# Fitting a Helical Minibinder to a Bartonella Toxin

Let's begin with a proline. It sits in a loop on our target, a type II toxin-antitoxin system RelE/ParE family toxin from an unclassified Bartonella, and offers its nonpolar ring to a partner. On one side lies a hydrophobic patch at the end of a helix, and on the other a strand bearing histidine and valine.

Here is the target: MAYQLTPQAEQDLEEIWHFGAQTWSENQADKYLDELVSVFELISIMPNLAPLRHNFEPPVHIHVHHQHVIIYNLVGENIVIIRILGGKQNWPVLLKELDF

And here is our starting binder, 88 residues long: MDEDFEEEFEEFLEELEELFRAYAGRPIEELLDAAGAFINAFLERFLGDDVDAEEEEEVQDRAFDALERLAARFRPENAEEFRRLFRR

Backbone model:
Amino acid sequence: MAYQLTPQAEQDLEEIWHFGAQTWSENQADKYLDELVSVFELISIMPNLAPLRHNFEPPVHIHVHHQHVIIYNLVGENIVIIRILGGKQNWPVLLKELDF
Amino acid sequence: MDEDFEEEFEEFLEELEELFRAYAGRPIEELLDAAGAFINAFLERFLGDDVDAEEEEEVQDRAFDALERLAARFRPENAEEFRRLFRR
Repeated sequence: MAYQLTPQAEQDLEEIWHFGAQTWSENQADKYLDELVSVFELISIMPNLAPLRHNFEPPVHIHVHHQHVIIYNLVGENIVIIRILGGKQNWPVLLKELDF
Repeated sequence: MDEDFEEEFEEFLEELEELFRAYAGRPIEELLDAAGAFINAFLERFLGDDVDAEEEEEVQDRAFDALERLAARFRPENAEEFRRLFRR
């Protein structure tokens, strides 16, 4: 399957990179970004690996990677990466306020 | 993880091995899809809706290690592909 990022997920990646660059280094931020992209590729190969979470509307898949959760759904033959949020963010509340 | 979890995980590994036997000769994509569903079902039983990210990632890592070992035994022609896919 192919994957796509929503505009919000693209912004999430930019914020993650910026935080990493300010906190550690640009080289470390680049490496972590590459790692996240590798996770998107894994999700594309095994899209049902992460459980579908029915307590959200609409239900979403949530994959955990280090300090982040990757929130995605399957749309037709594509994976749509909806958000990439920090593990301490209140993502259940944030997702309920969003219209997917 | 506690001892009850470890017993459940051992049973899950036995089920995963049976999956590799049942999918013998099938395209690797079908096996990977089915394996993902098995891991998903185990995570749903173990973690529920109250996700501890550190525990979920540890369980996922252990499941991926098992997939690599099972691939080496049952699908040696695909073993490198499994290792590449689950490199962490």

Every structure and every verdict on binding that follows is computed, and none is measured.

That proline is the target's P51. The binder's second helix lies along the target from I45 to P51, its third runs from the target's L42 toward the strand at V64, and its fourth meets the target's L42, I45 and M46. A script chooses the mutations, all in the binder, and each variant is compared with the current lead, initially the starting design.

## 1. N40F and L85N

We start with N40F and L85N together, and the variant is expected to be a much weaker binder. In the lead, N40 on helix 2 hydrogen-bonds to the backbone of the target's N48 and touches L49 and P51, while L85 on helix 4 rests against the target's L42 and I45. The variant cannot be placed reliably. A bulky ring may crowd the loop, or a polar amide may suit the hydrophobic patch poorly; we cannot separate the effects.

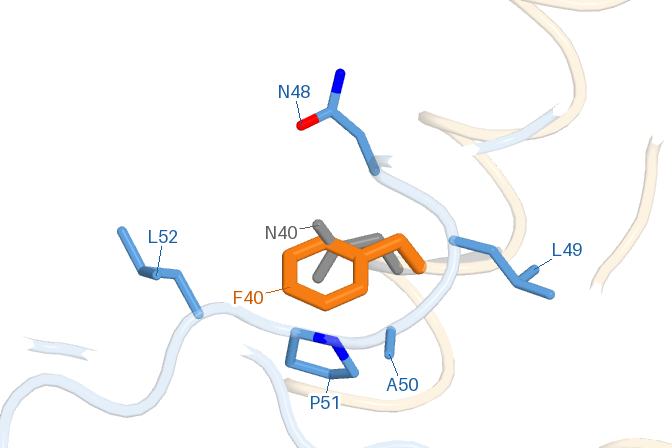
N40F is laid onto the earlier design's pose beside target residues N48 to L52, with the old side chain gray, the new one orange and the target's residues blue. Each close-up shows one of several predicted models, with close polar atoms joined by dashes; the text counts only contacts that most of the models share.

## 2. F64Y

With F64Y, on helix 3, we expect a weaker binder. The phenylalanine lies against the target's L42 and L49. Tyrosine keeps L49, reaches the target's H63 and hydrogen-bonds to it, but loses L42. The new bond apparently does not pay for the lost hydrophobic contact, so the phenylalanine stays.

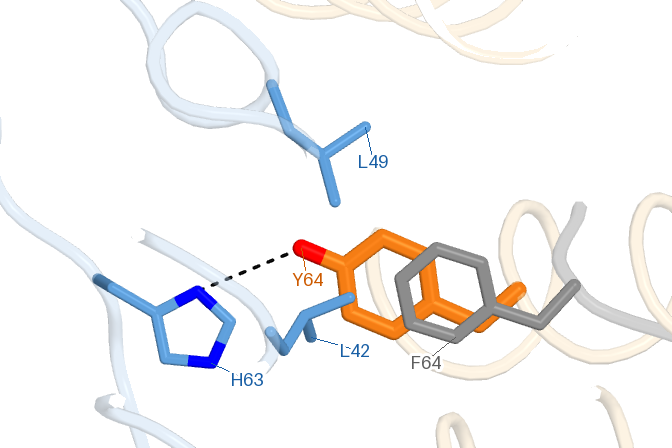
F64Y is shown with the target's L42, L49 and H63.

## 3. E57S and F86W

Pairing E57S with F86W gives what is expected to be a far weaker binder. In the lead, E57 on helix 3 hydrogen-bonds to the backbone of the target's H66, and F86 on helix 4 covers the target's L42 and M46. The variant's placement is too uncertain to read. Serine may be too short or tryptophan too large, and either could be responsible.

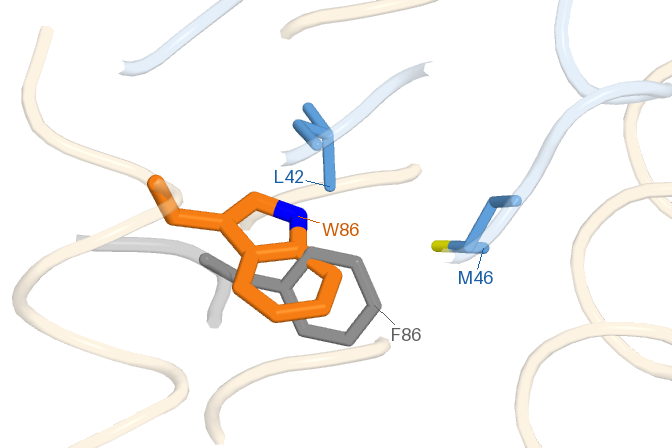
F86W is shown with the target's L42 and M46.

## 4. L85I

L85I on its own is expected to make a weaker binder. Leucine contacts the target's L42 and I45; with isoleucine, no dependable binding arrangement emerges. These side chains are equal in size and similarly greasy, so shape is the likely issue. Isoleucine branches right beside the backbone, which is less comfortable in a helix.

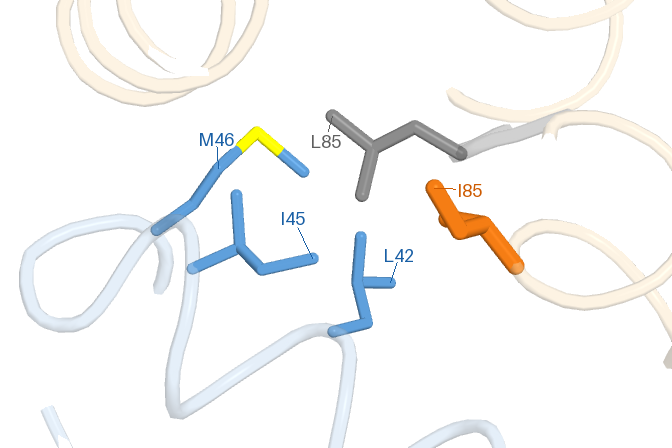
L85I is shown with the target's L42, I45 and M46.

## 5. E54D

Now take E54D, on helix 3. This variant is expected to be a stronger binder, and it becomes the current lead. The glutamate has no consistent partner, whereas the aspartate forms a salt bridge with the target's K88. The binder's E57 also pairs with that lysine, and its A53 touches it. The shorter side chain may hold the same negative charge in a more useful place.

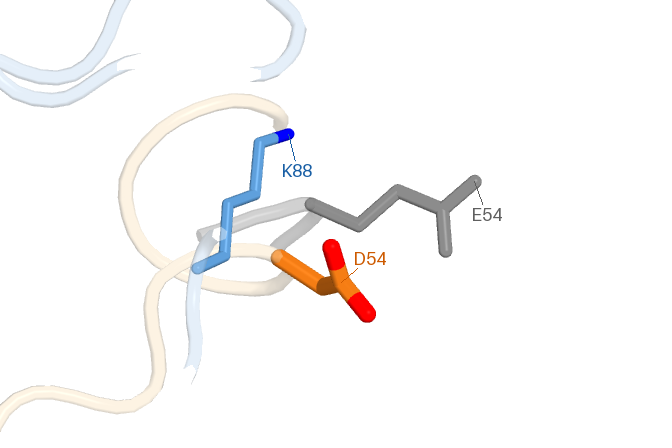
E54D is shown with the target's K88.

## 6. L32A

For L32A, on helix 2, the expectation is a much weaker binder. Leucine nestles against the target's I45 and M46, and with alanine the prediction no longer settles on a trustworthy complex. A lone methyl group probably cannot reach far enough to cover those hydrophobic side chains.

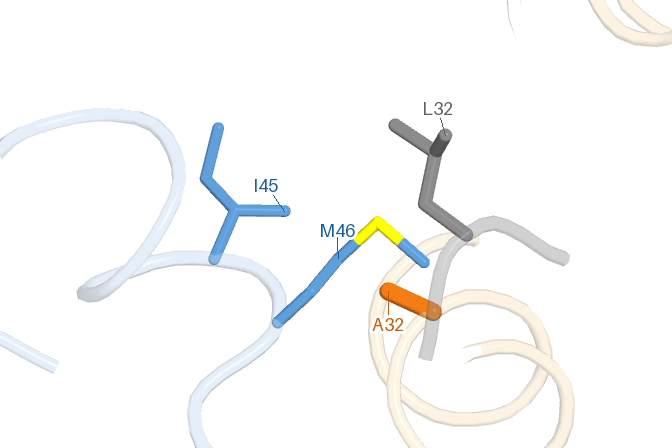
L32A is shown with the target's I45 and M46.

## 7. L32V

L32V is likewise expected to be a far weaker binder than the lead. Again, leucine's contact with the target's I45 and M46 gives way to an uncertain placement. Valine is hydrophobic but shorter than leucine, which suggests that this position needs reach as well as a nonpolar surface.

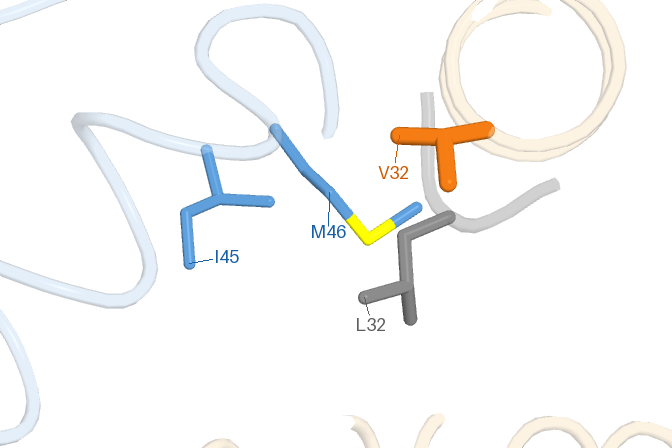
L32V is shown with the target's I45 and M46.

## 8. N40G

N40G removes a side chain from helix 2, and the result is expected to be a stronger binder. We carry it forward alongside E54D. The asparagine's hydrogen bond to the target's N48 backbone disappears, and glycine only grazes N48, L49 and P51. Lost contacts hardly explain a gain. Perhaps the helix simply fits the loop better with nothing in between, which would also fit the earlier N40F result, although that variant carries a second mutation.

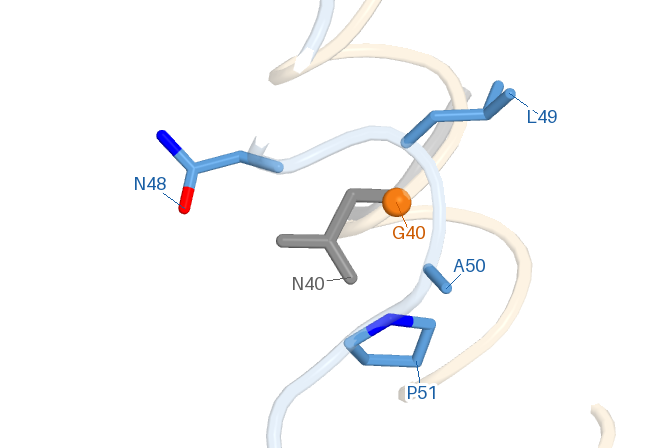
N40G is shown with the target's N48, L49, A50 and P51.

## 9. L32F

With L32F, we expect a binder about as strong as the lead, which keeps its leucine. Phenylalanine touches the target's I45 and M46 just as leucine does, and the binder's L85 picks up contact with the target's L42. Set beside alanine and valine, this suggests that position 32 needs enough hydrophobic length, with no evident reward for extra bulk.

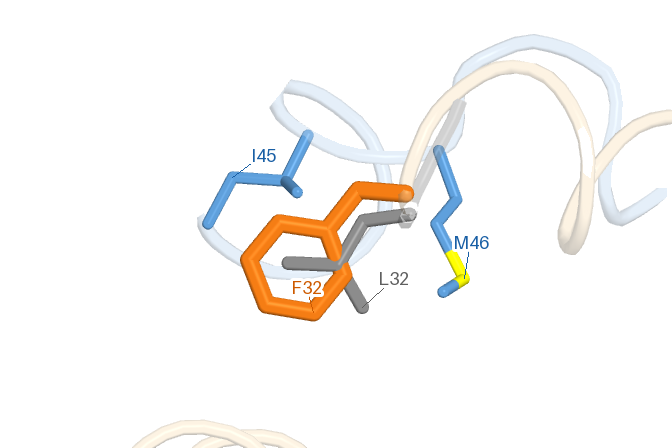
L32F is shown with the target's I45 and M46.

## 10. L85G

L85G is expected to leave us with a much weaker binder. In this lead, the leucine leans on the target's I45; glycine merely brushes the target's L42. Notice the wider changes: the binder's L32 loses the target's M46, and its D49 loses the target's N55. Removing the leucine may loosen helix 4 and disturb how the whole binder sits.

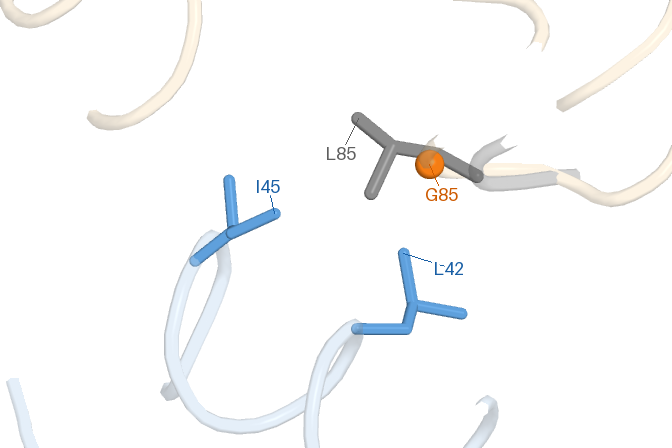
L85G is shown with the target's L42 and I45.

## 11. E56Q

Next comes E56Q, on helix 3, which is expected to be a stronger binder and becomes the current lead. Glutamate forms a salt bridge with the target's R53 and touches V64. Glutamine keeps V64 and trades the bridge for a hydrogen bond to the target's I62 backbone. An amide can donate a hydrogen bond, which a charged carboxylate cannot.

The binder's Q60 also gains a bond to the target's V64 backbone, and its F64 now meets the target's H63. Together these changes suggest a closer fit along the strand.

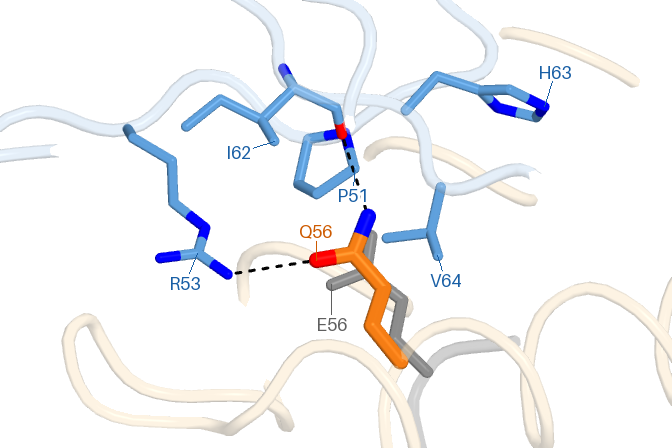
E56Q is shown with the target's P51, R53, I62, H63 and V64.

## 12. Q56V

At the same position, Q56V is expected to give a weaker binder. Valine still touches the target's V64 but cannot hydrogen-bond to I62 through its side chain. The strand contacts just gained by the binder's Q60 and F64 vanish too, although its L85 regains the target's I45. We can infer that glutamine's amide helps align this helix, so it stays.

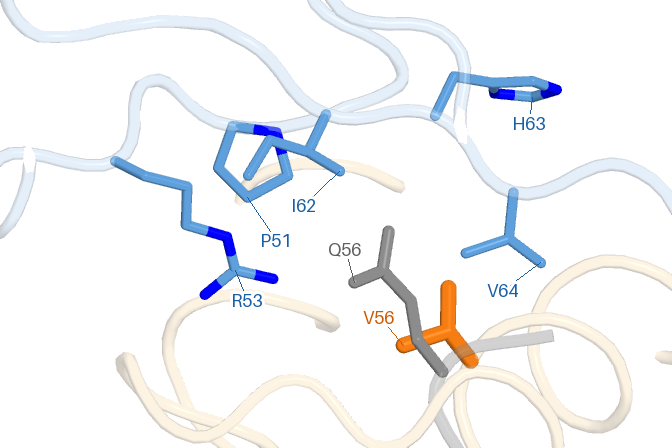
Q56V is shown with the target's P51, R53, I62, H63 and V64.

## 13. L32V

L32V returns, now in a lead containing N40G and E56Q, and is expected to be a far weaker binder. This time we have a structure to read. Leucine spans the target's I45 and M46, but valine reaches only M46. The binder's L85 gains the target's L42, apparently without compensating. This supports our reading that valine is too short.

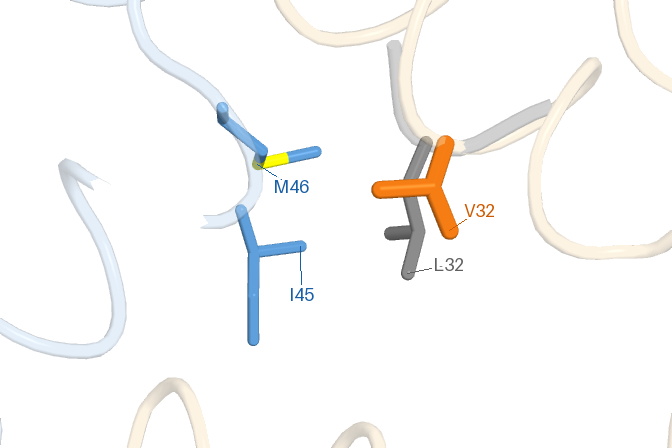
L32V is shown with the target's I45 and M46.

## 14. L43F

Make the mutation L43F on helix 2, and the expected result is a weaker binder. Both leucine and phenylalanine lie against the target's P51, but with the aromatic ring in place, the binder's neighboring E44 loses its own contact with that proline. The larger side chain may hold the helix away from the loop.

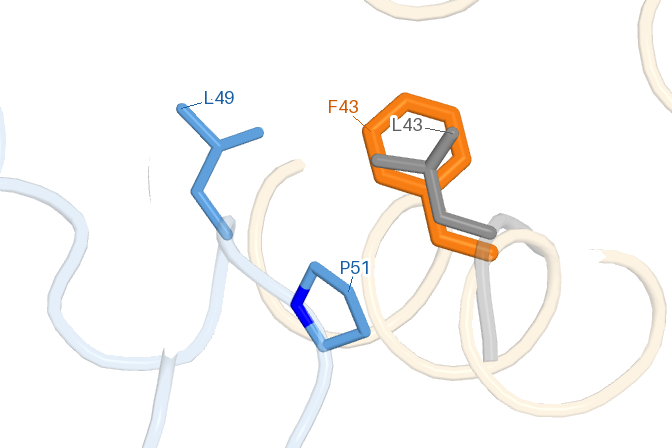
L43F is shown with the target's L49 and P51.

## 15. Q56R and E57D

Q56R and E57D arrive together, and we expect a much weaker binder. Arginine keeps the target's V64 but loses glutamine's bond to the I62 backbone. Aspartate keeps the bond to the target's H66 backbone and adds another to that histidine, but gives up glutamate's contact with V64.

Farther away, the binder's L32, L43 and D49 let go of the target's M46, P51 and R53, respectively. Its E44 gains a salt bridge to the target's R53, and its L85 touches the target's I45. The interface seems to shift broadly, and we cannot assign that to either mutation alone.

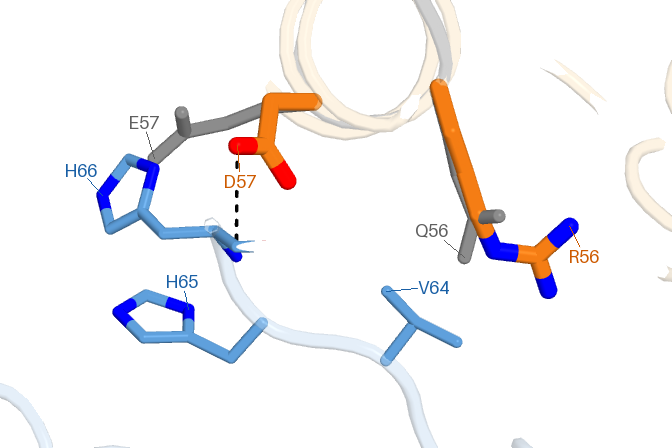
E57D and Q56R are shown with the target's V64, H65 and H66, with the old binder laid onto the new pose.

## 16. Q60N

Q60N shortens a helix 3 side chain by one carbon, and a far weaker binder is expected. Glutamine hydrogen-bonds to the target's V64 backbone; asparagine bonds to H63 instead. The binder's E57 loses the target's V64, and its D49 loses the target's R53, while its L85 gains the target's I45. The amide is the same, so its distance from the helix is probably what matters.

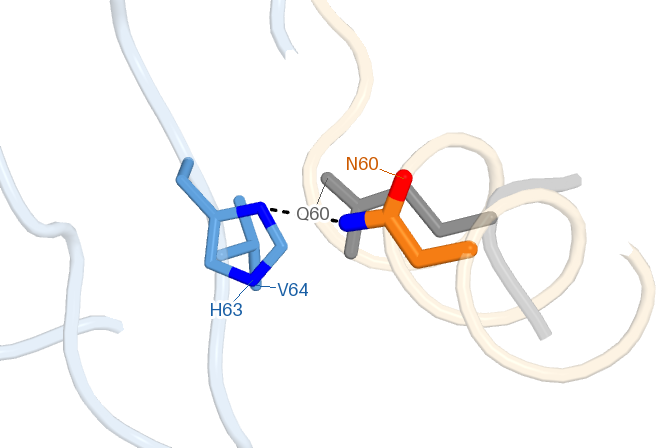
Q60N is shown with the target's H63 and V64.

## 17. L85Y

The L85Y variant is expected to be a much weaker binder. In the current lead, leucine only skims the target's L42 and I45, yet tyrosine leaves us without a credible complex. Such light contact does not explain the loss. Since smaller, larger and differently branched replacements all fare worse, leucine may help support the binder's own structure here.

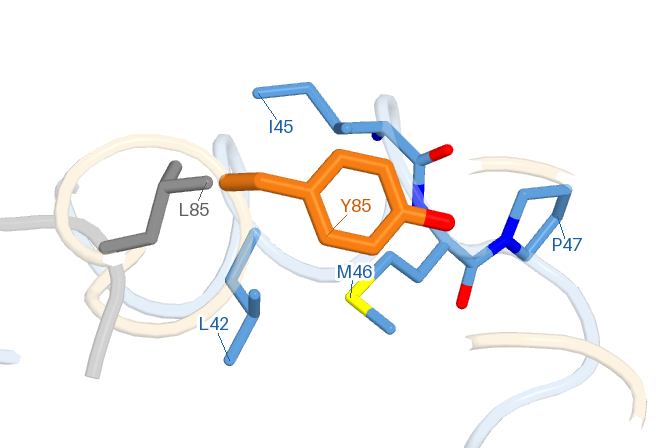
L85Y is laid onto the earlier design's pose beside the target's L42, I45, M46 and P47.

## 18. D33L and A53V

Combining D33L with A53V yields an expected stronger binder, and both mutations enter the current lead. On helix 2, aspartate scarcely reaches the target's P47, whereas leucine settles against its ring. On helix 3, valine keeps alanine's contact with the target's V64 using a larger side chain. The binder's Q60 also comes to rest against the target's H63. Both mutations plausibly improve hydrophobic coverage, but neither is tested alone, so we cannot divide the credit.

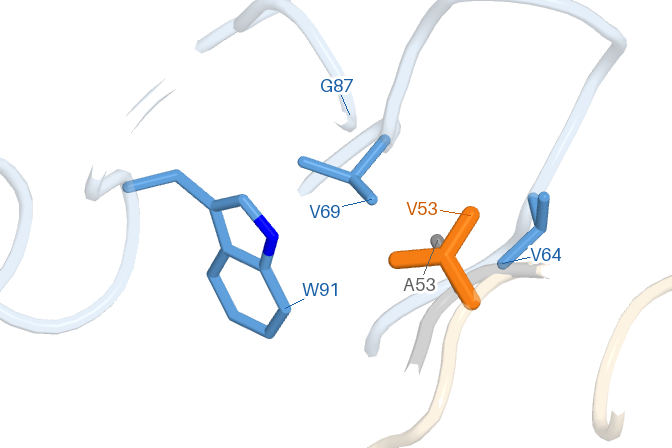
A53V is shown with the target's V64, V69, G87 and W91.

## 19. L67V

L67V, on helix 3, is expected to bind about as strongly as the lead and is not adopted. Leucine makes only glancing contact with the target's M46, and valine has no lasting partner. The binder's D49, L85 and R87 gain contacts with the target's H54, I45 and S38, respectively, while its Q60 and F64 lose their close fit against the target's H63 and L42. These changes may roughly cancel.

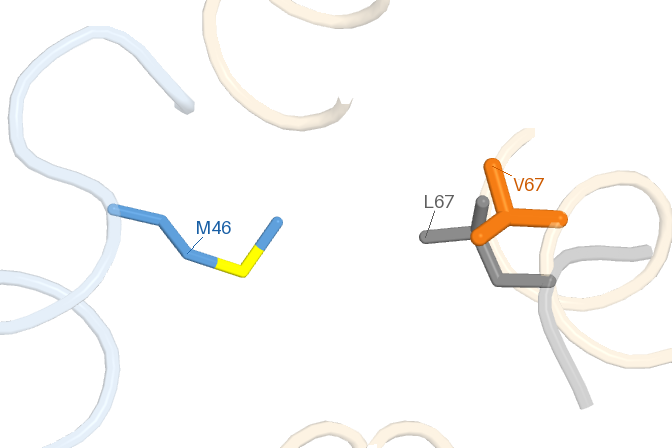
L67V is shown with the target's M46.

## What this target wants

The best design is the lead from variant 18, carrying D33L, N40G, A53V, E54D and E56Q. It is expected to be a far stronger binder than the starting design, and its interface is predicted with confidence.

Its sequence is: MDEDFEEEFEEFLEELEELFRAYAGRPIEELLLAAGAFIGAFLERFLGDDVDVDEQEEVQDRAFDALERLAARFRPENAEEFRRLFRR

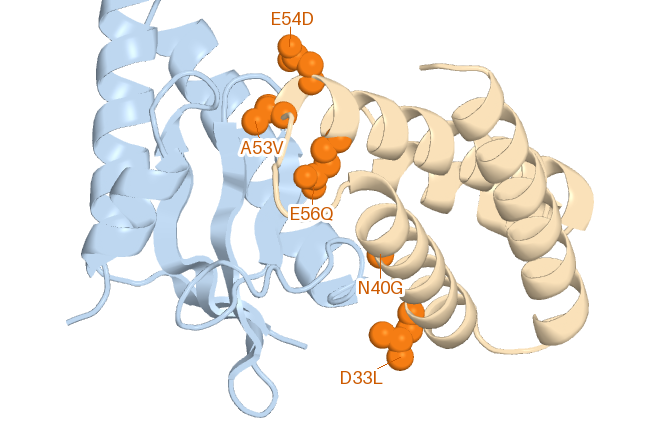
The whole final complex shows the target in pale blue, the binder in pale orange and the side chains that differ from the start as orange spheres.

Over the target's hydrophobic patch, the predictions favor leucine or phenylalanine at binder position 32, spanning the target's I45 and M46. They favor keeping the binder's F64 against the target's L42, L49 and H63, and its F86 against the target's L42 and M46, though F86 is never changed alone. Leucine remains the preferred residue at binder position 85, even where its contact is light.

Along the proline loop, they favor glycine at binder position 40 and leucine at 43, with the binder's L43 and E44 meeting the target's P51 and its I39 meeting the target's L49. The binder's L33 and V53, favored as a pair, cover the target's P47 and V64.

Along the strand, they favor long polar side chains that reach the target's backbone: the binder's Q56 to I62, Q60 to V64 and E57 to H66. Aspartate is preferred to glutamate at binder position 54, although its salt bridge to the target's K88 is not among the final design's contacts.

Finally, the predictions argue against shortening the binder's L32 or Q60, putting a ring at 43, adding a hydroxyl at 64, or trading the amide at 56 for a carboxylate or a short nonpolar group. Here, the modelled gain from a side chain seems to depend on its reach and shape as much as on its chemistry.